Client: The target is a lipoprotein from Gemmatimonas, possibly just one domain of it. Its site mixes greasy strand side chains with polar groups and exposed backbone. How does a small helical binder cover the greasy parts without stranding polar atoms away from water?

The target sequence is MPHHTTRFLTRCIVAVVGLLSSGCRDATPTMLEPEASRTASTPANCDQVRVETTATLGTIEYAPGQFTVGALPFPATVGGVSGVLGSIVTGLDPSGKTAQGAQHLTLIHFFASEQGGFTTMDRAVCAPAGKDAGTCRVNDVLTVVSGTGVFAGAKGSFRNHGIIDFNTNSLSVSLQGRICHPSL

The starting 72-residue minibinder is HSLYVKMVFQIKGILAVGGEFKLVDAVLDGYAKGKSITEILERLKELAKGTDAEELVDYIVEKFEKMLKEAQ

Computed backbone of the complex, before any changes:
């Protein structure tokens, strides 16, 4: 008789007594495991993606006197679809500098075309690039979180790496990964 | 970059910083369907009505309607 099996059942009973069938049975890592396991099930028709580009940084005033930056839309082909990619910085972690002076960022990327598009949520690091003030080496992990048209229900992940130069408002990056289309 | 593309970029950016990703999707859909800035703004107002995004969308609409008038 495994002891951990007994503890599992006890937790479920507490949940029932509370107001739900699982109040005392705690939403353990076991419940989260089924949702994590779902990531192993990908849609059919996955495409490898490779985009190498230079782009211009644009500035966005998202509230009076409050500014951020992103890549102005540039031509790209993703999953055989021609359109534009762009990005927006959505946050800086105020405590997020490493001992080496690297800045943690959150971003989104978006792809738009006449056939549909998608949006990613990103976590990135912007580390000092040599001695140049105002430049960073970016490493960005992107996760597809929504899609429209031919990308409705799409799943995927990418890595994006390269140089951002805030002195010239430019970036040079390589984006690689895959996107899986649910529709055939 | 055309003025249209720059305006779409700015509208998406403001919505993204505001955490309104469903509205970002609506802008992408409008762009893909060839909708004008005015049509995109009208759709955003419709979707945001009665939601927590209404104030942010009102800011966007005011800003970009003014910008369109000045571009005339």
């Amino acid at each position: 008789m495994p002891h951990h099996t007994t503890r599992f059942l006890t937790r479920c009973i507490v949940a029932v007594v509370g107001l739900l069938s699982s109040g005392c049975r705690d939403a353990t890592p076991t419940m989260l495991e089924p949702e994590a396991s779902r990531t192993a099930s990908t849609p059919a028709n996955c495409d490898q993606v490779r985009v190498e580009t230079t782009a211009t940084l644009g500035t966005i005033e998202y509230a009076p006197g409050q500014f951020t930056v992103g890549a102005l839309p540039f031509p790209a082909t993703v999953g055989g679809v021609s359109g534009v990619l762009g990005s927006i910085v959505t946050g800086l972690d105020p405590s997020g500098k490493t001992a080496q002076g690297a800045q943690h960022l959150t971003l989104i990327h978006f792809f738009a075309s006449e056939q549909g598009g998608f949006t990613t949520m990103d976590r990135a690091v912007c580390a000092p690039a040599g001695k140049d003030a105002g430049t960073c080496r970016v490493n960005d992990v992107l996760t597809v979180v929504s899609g429209t048209g031919v990308f409705a229900g799409a799943k995927g992940s990418f890595r994006n790496h390269g140089i951002i130069d805030f002195n010239t408002n430019s970036l040079s990056v390589s984006l690689q990964g895959r996107i899986c289309h649910p529709s055939l | 970059h055309s003025l249209y593309v720059k305006m779409v970029f700015q509208i998406k950016g403001i919505l993204a910083v505001g955490g309104e990703f469903k509205l970002v999707d609506a802008v992408l859909d409008g762009y893909a369907k060839g909708k004008s800035i005015t049509e995109i703004l009208e759709r955003l107002k419709e979707l945001a009505k009665g939601t927590d995004a209404e104030e942010l969308v009102d800011y966007i609409v005011e800003k970009f309607e003014k910008m369109l008038k000045e571009a005339q």

Consultant: That depends on the size and chemistry of each side chain. All the structures and binding outcomes here are computed, with none measured.

Client: Take Q10R. Binder Q10, in helix 1, hydrogen-bonds to the backbone of target T59 and rests against I60.

Consultant: It is predicted to bind more weakly. The model finds no reliable pose, but arginine may be too long to reproduce glutamine's backbone bond.

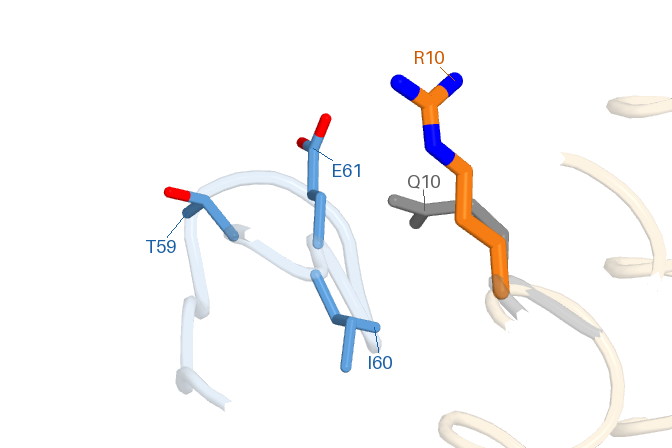
Q10R near target T59, I60 and E61, with the old side chain gray, the new one orange and target residues blue. These views use one predicted model apiece and draw its polar contacts as dashes; the discussion ignores those that don't recur across predictions.

Client: What about F9L with Y59W? Binder F9, in helix 1, lies against target G58, I60, G70 through P73, and I88. Binder Y59, in helix 4, grazes target E61 through P64.

Consultant: This candidate is less likely to bind, by the model, and its placement is uncertain. Leucine may cover less surface than the aromatic ring, though the two mutations cannot be separated.

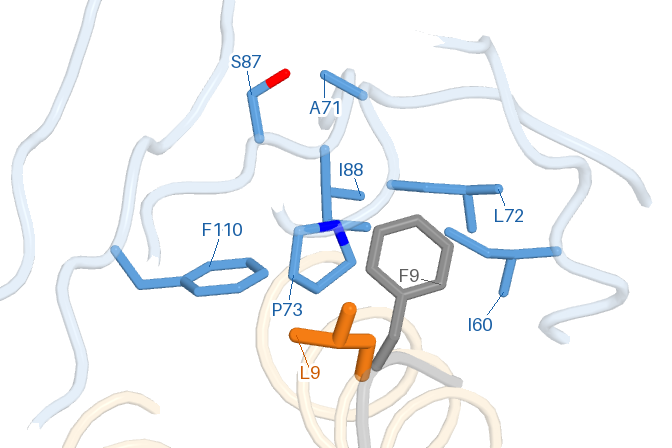
F9L near target I60, L72, P73 and I88.

Client: And Y31I? Binder Y31, in helix 2, touches target V84.

Consultant: It is predicted to bind far more tightly and becomes the best design so far. Yet I31 has no lasting target contact, and binder F9 loses target I88, so the contacts do not explain the gain.

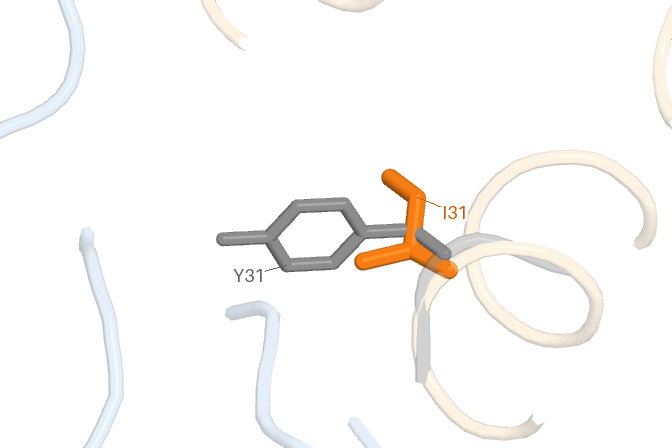
Y31I, with no target residue near enough to be drawn.

Client: Keeping I31, what does G18H do? Binder G18, in helix 1, has no consistent partner.

Consultant: The model makes binding much less likely. H18 touches target Y62 and makes a backbone hydrogen bond to R11, while binder L28 trades target F110 for F118 and binder F9 loses target G58. The added ring may disturb how the helices sit.

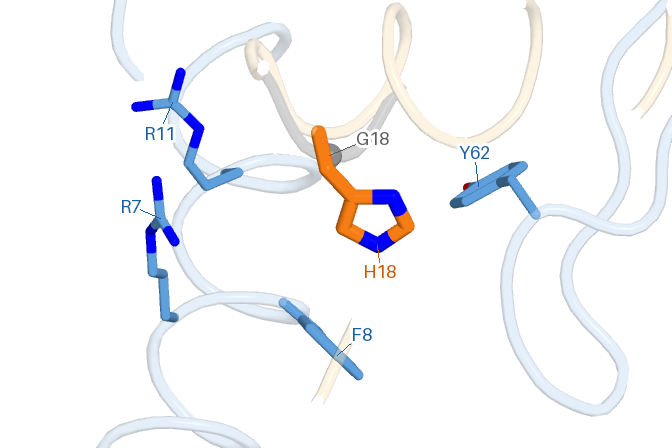
G18H near target F8, R11 and Y62.

Client: How about G13R? Binder G13, in helix 1, only brushes target I60 and I88.

Consultant: Predicted binding is far weaker, with no dependable pose. A long, charged side chain probably fits poorly against those greasy isoleucines.

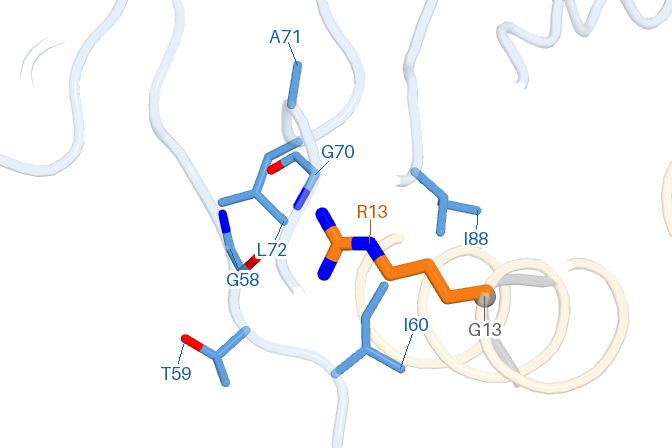
G13R near target T59, I60 and I88.

Client: Binder L28, in helix 2, sits against target F110 and A112. What happens with L28Q?

Consultant: The candidate is much less likely to bind, by the model, which cannot place it with confidence. An amide there would plausibly give up water without finding hydrogen-bond partners.

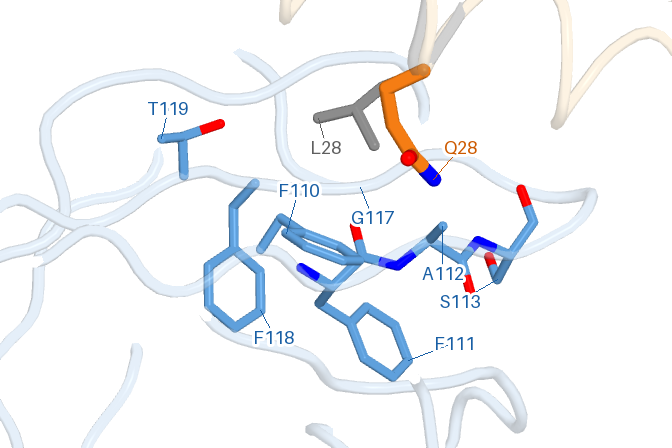
L28Q near target F110, A112 and F118.

Client: And D52T? Binder D52 is in a loop, with no regular target contact.

Consultant: It is predicted to bind much more weakly. T52 has no regular contact either, so the interface offers no explanation.

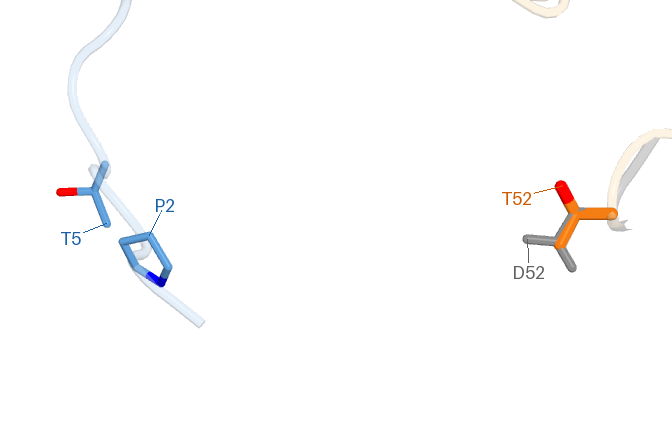
D52T near target P2 and T5.

Client: What of L56K? Binder L56, in helix 4, has no stable contact with the target.

Consultant: Predicted binding weakens. K56 finds no partner, and nearby binder Y59 loses its packing on target Y62 and A63. The effect may be indirect, through the position of helix 4.

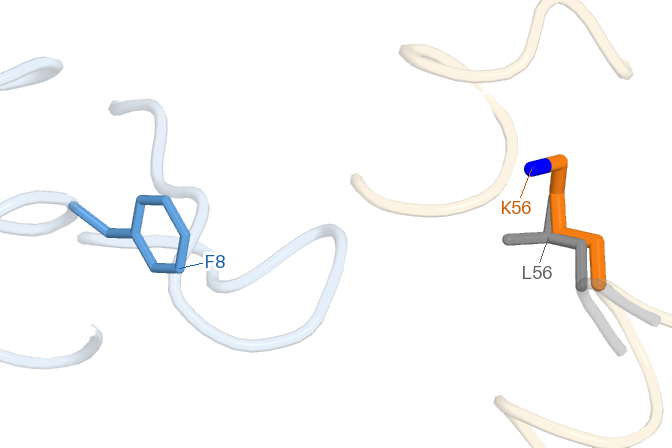
L56K near target F8.

Client: Back at the loop aspartate, which has no steady partner, how does D52I fare?

Consultant: Binding is far less likely, by the model, and no clear pose emerges. Threonine and isoleucine both branch close to the backbone and remove the charge, so aspartate may support the binder's own loop shape.

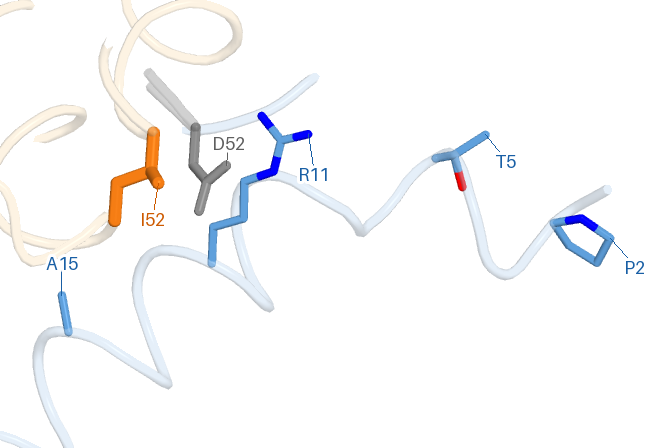
D52I near target P2, T5, R11 and A15.

Client: Binder F21, in helix 2, meets target I108 and M121. What about F21W?

Consultant: It is predicted to bind far more weakly. Without a trustworthy pose I can only infer that tryptophan's double ring is too bulky for this spot.

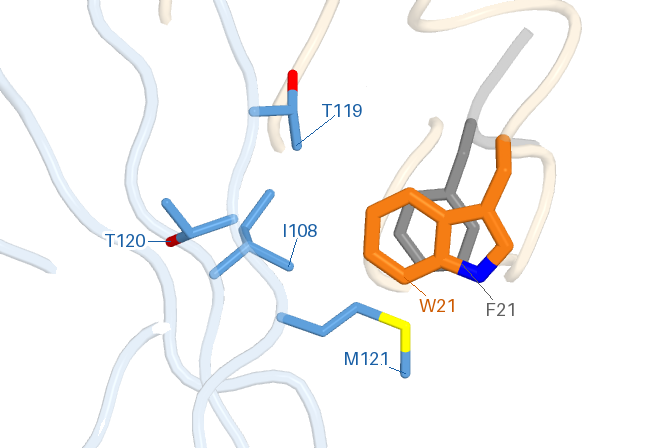
F21W near target I108, T119 and M121.

Client: Consider F9I with G13I. Binder F9 now touches target G58, I60, G70 through P73, and F110, while binder G13 skims target I60 and I88.

Consultant: The pair is much less likely to bind, by the model, and has no settled pose. Losing the flat ring, crowding position 13, or both could be responsible.

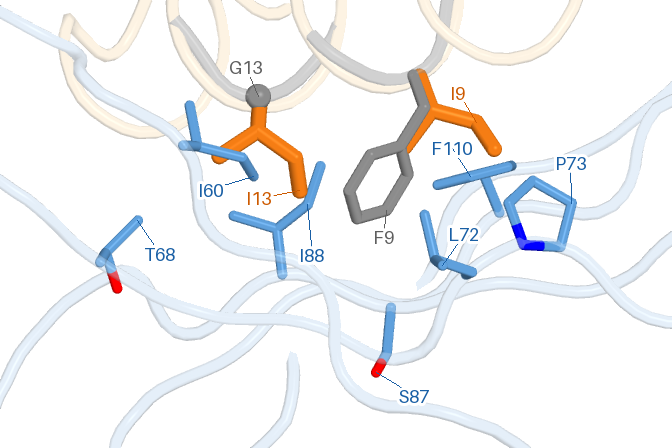
F9I and G13I near target I60, P73, I88 and F110.

Client: And K12M? Binder K12, in helix 1, leans on target F110.

Consultant: It is predicted to bind far more tightly, making it the best design so far. M12 keeps the contact with target F110, while binder L28 gains target F118 and binder I31 gains target A112. Methionine offers a flexible chain like lysine's without the charge, which probably suits the aromatic surface and helps helix 2 settle alongside.

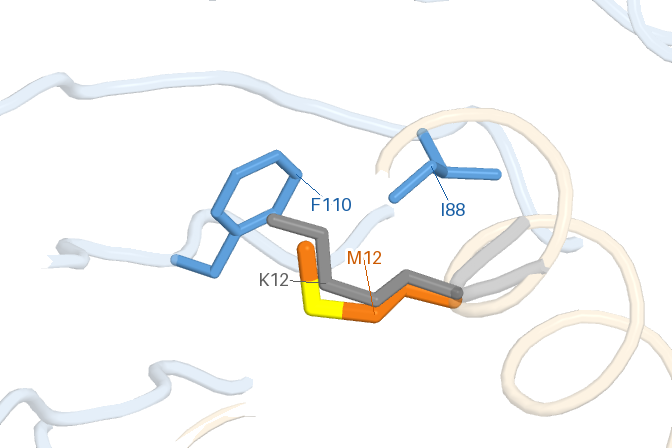
K12M near target I88 and F110.

Client: With M12 carried forward, what about Q10L and G13L? Binder Q10 still bonds to target T59's backbone and touches I60, and binder G13 lightly meets target I60 and I88.

Consultant: Predicted binding is much weaker. L10 holds no contact, L13 reaches target I88, and the binder shifts, its F9 leaving target G58, I60 and G70 for V84 and G86. Either the lost hydrogen bond or the added bulk could be the cause.

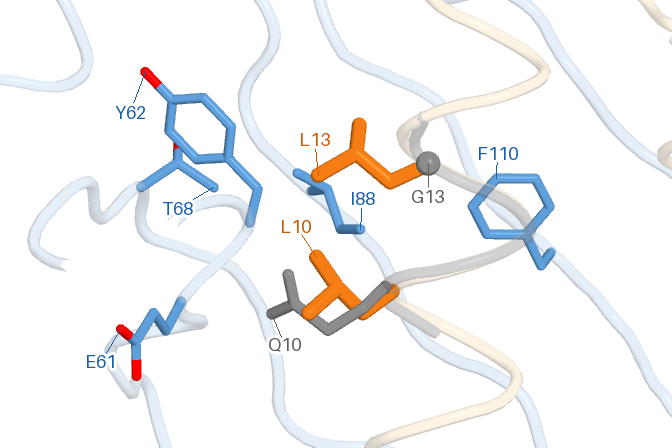
Q10L and G13L near target E61, Y62, I88 and F110.

Client: How does L56K do in this background, where binder L56 just grazes target Y62?

Consultant: It is about as likely to bind, by the model, so L56 stays. K56 makes no lasting contact, and binder F9 loses target F110. The earlier penalty seems to depend on the surrounding design.

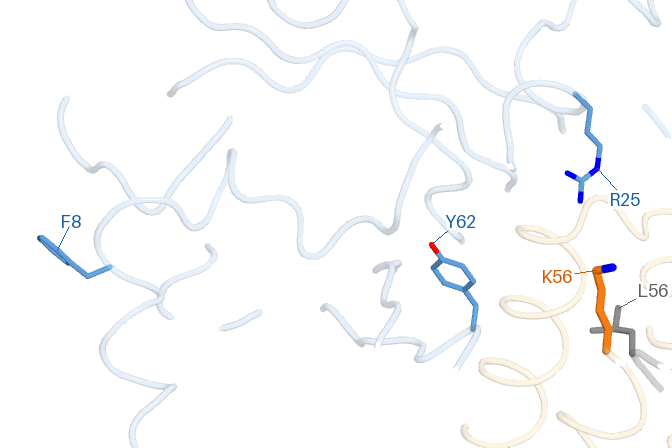
L56K near target F8, R25 and Y62.

Client: What about L28Y? Binder L28 now nestles against target F110, A112 and F118.

Consultant: It is predicted to bind more weakly. Y28 keeps those partners, adds target G117 and T148, and hydrogen-bonds to T119 and the F118 backbone. However, binder H1 loses target L72, and binder F9 loses target G58 and G70. The larger ring may displace helix 1, at a cost the new bonds do not repay. With the glutamine result, this suggests a preference for a compact, nonpolar side chain.

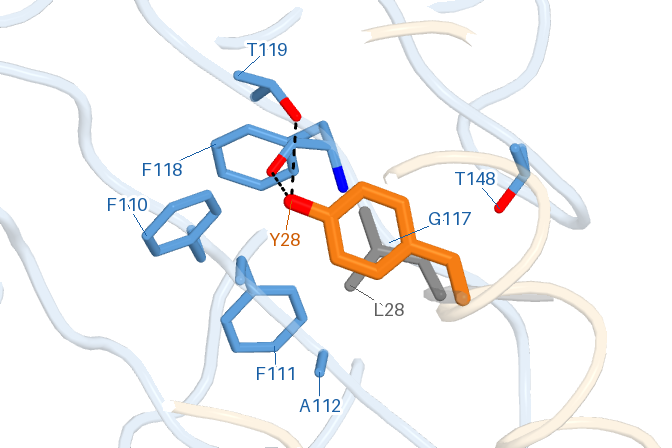
L28Y near target F110, A112, F118 and T119.

Client: And G13T alone, at the binder glycine that brushes target I60 and I88?

Consultant: Predicted binding is essentially unchanged, and G13 stays. T13 fits against target I60, Y62 and I88, but the pose moves, with binder F9 exchanging target G58 and G70 for G86. A small side chain seems tolerable here, its new contacts perhaps offsetting those lost.

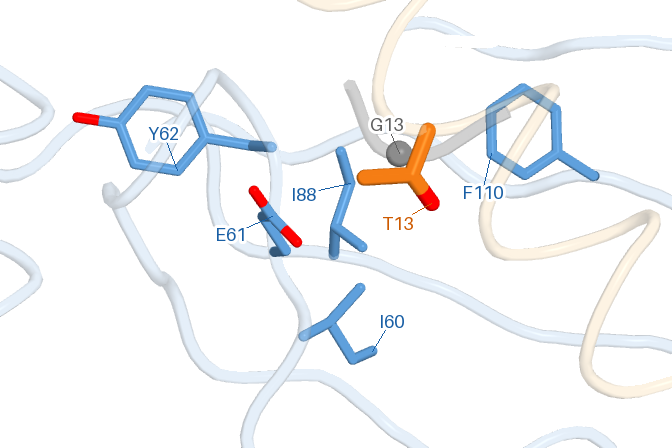
G13T near target I60, Y62 and I88.

Client: Take I31Y with Y59W. Binder I31 touches target A112. Binder Y59 hydrogen-bonds to target E61's backbone and lies along Y62, A63 and P64.

Consultant: This candidate is predicted to bind more tightly and becomes the best design so far. Y31 touches target A112 and S113, and W59 covers target E61 through P64 without the hydrogen bond. Binder F9 gains target V84, L85 and G86 while losing G58 and I60. Broader aromatic packing may help, but neither mutation can take the credit alone. Tyrosine at 31 fared worse than isoleucine earlier, so context may matter.

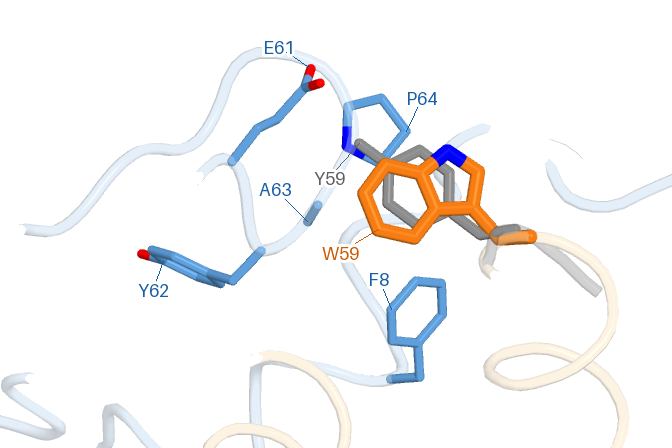
Y59W near target E61, Y62, A63 and P64.

Client: With both kept, what does G18H do? Binder G18 now makes a backbone hydrogen bond to target R11.

Consultant: Binding is about equally likely, by the model, so G18 remains. H18 swaps that bond for contact with target Y62. Histidine helps in neither background, and the contacts do not clearly show why it costs so much in only one.

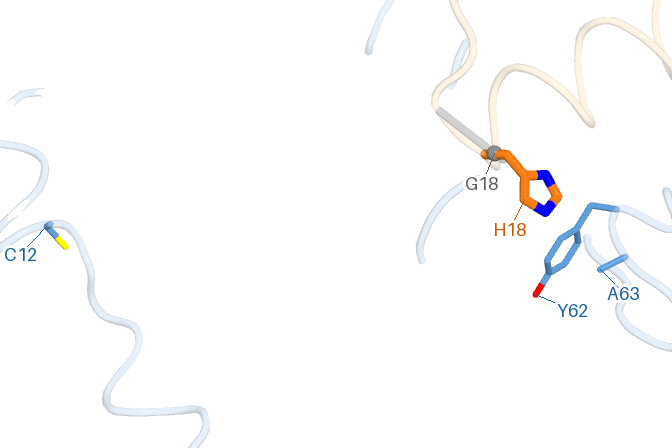
G18H near target C12, Y62 and A63.

Client: Which design is best overall?

Consultant: The one from the I31Y and Y59W candidate. Since position 31 is tyrosine again, it differs from the start only by K12M and Y59W. It is predicted to bind far more tightly than the start, with a confidently modelled interface.

Its sequence is HSLYVKMVFQIMGILAVGGEFKLVDAVLDGYAKGKSITEILERLKELAKGTDAEELVDWIVEKFEKMLKEAQ

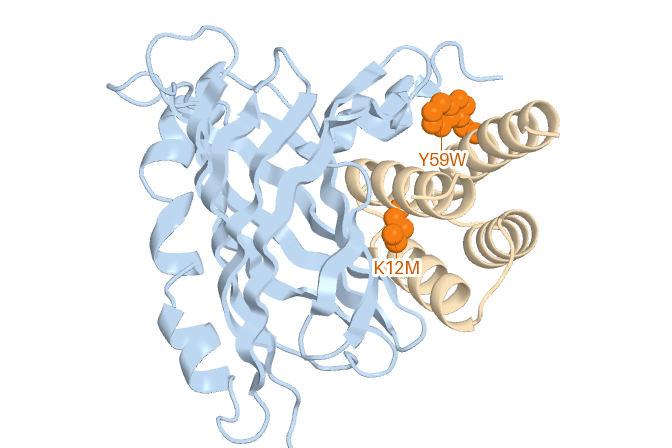
The whole final complex, with the target pale blue, the binder pale orange and side chains that differ from the start as orange spheres.

Client: So what does this target want from a binder?

Consultant: The predictions favor nonpolar coverage around target F110, which binder F9, M12, A16 and V24 all touch. The clearest lesson is methionine over lysine at binder position 12. They also favor leucine at 28, against target A112, G117 and F118, and phenylalanine at 21, against target I108 and T119. Phenylalanine at 9 looks worth keeping, though its replacements only come paired with other mutations.

Binder W59 along target E61 through P64 is favored in company with Y31. Polar contacts complete the modelled interface, with binder D25 hydrogen-bonding to target S146 and binder K63 forming a salt bridge with target E61, though no candidate tests either.

The predictions favor keeping binder position 13 small, with glycine at 18, glutamine at 10 and aspartate at 52. They argue against placing charge or an amide on the greasy patch, enlarging the side chains at 21 and 28, or assuming that more contacts mean a better design.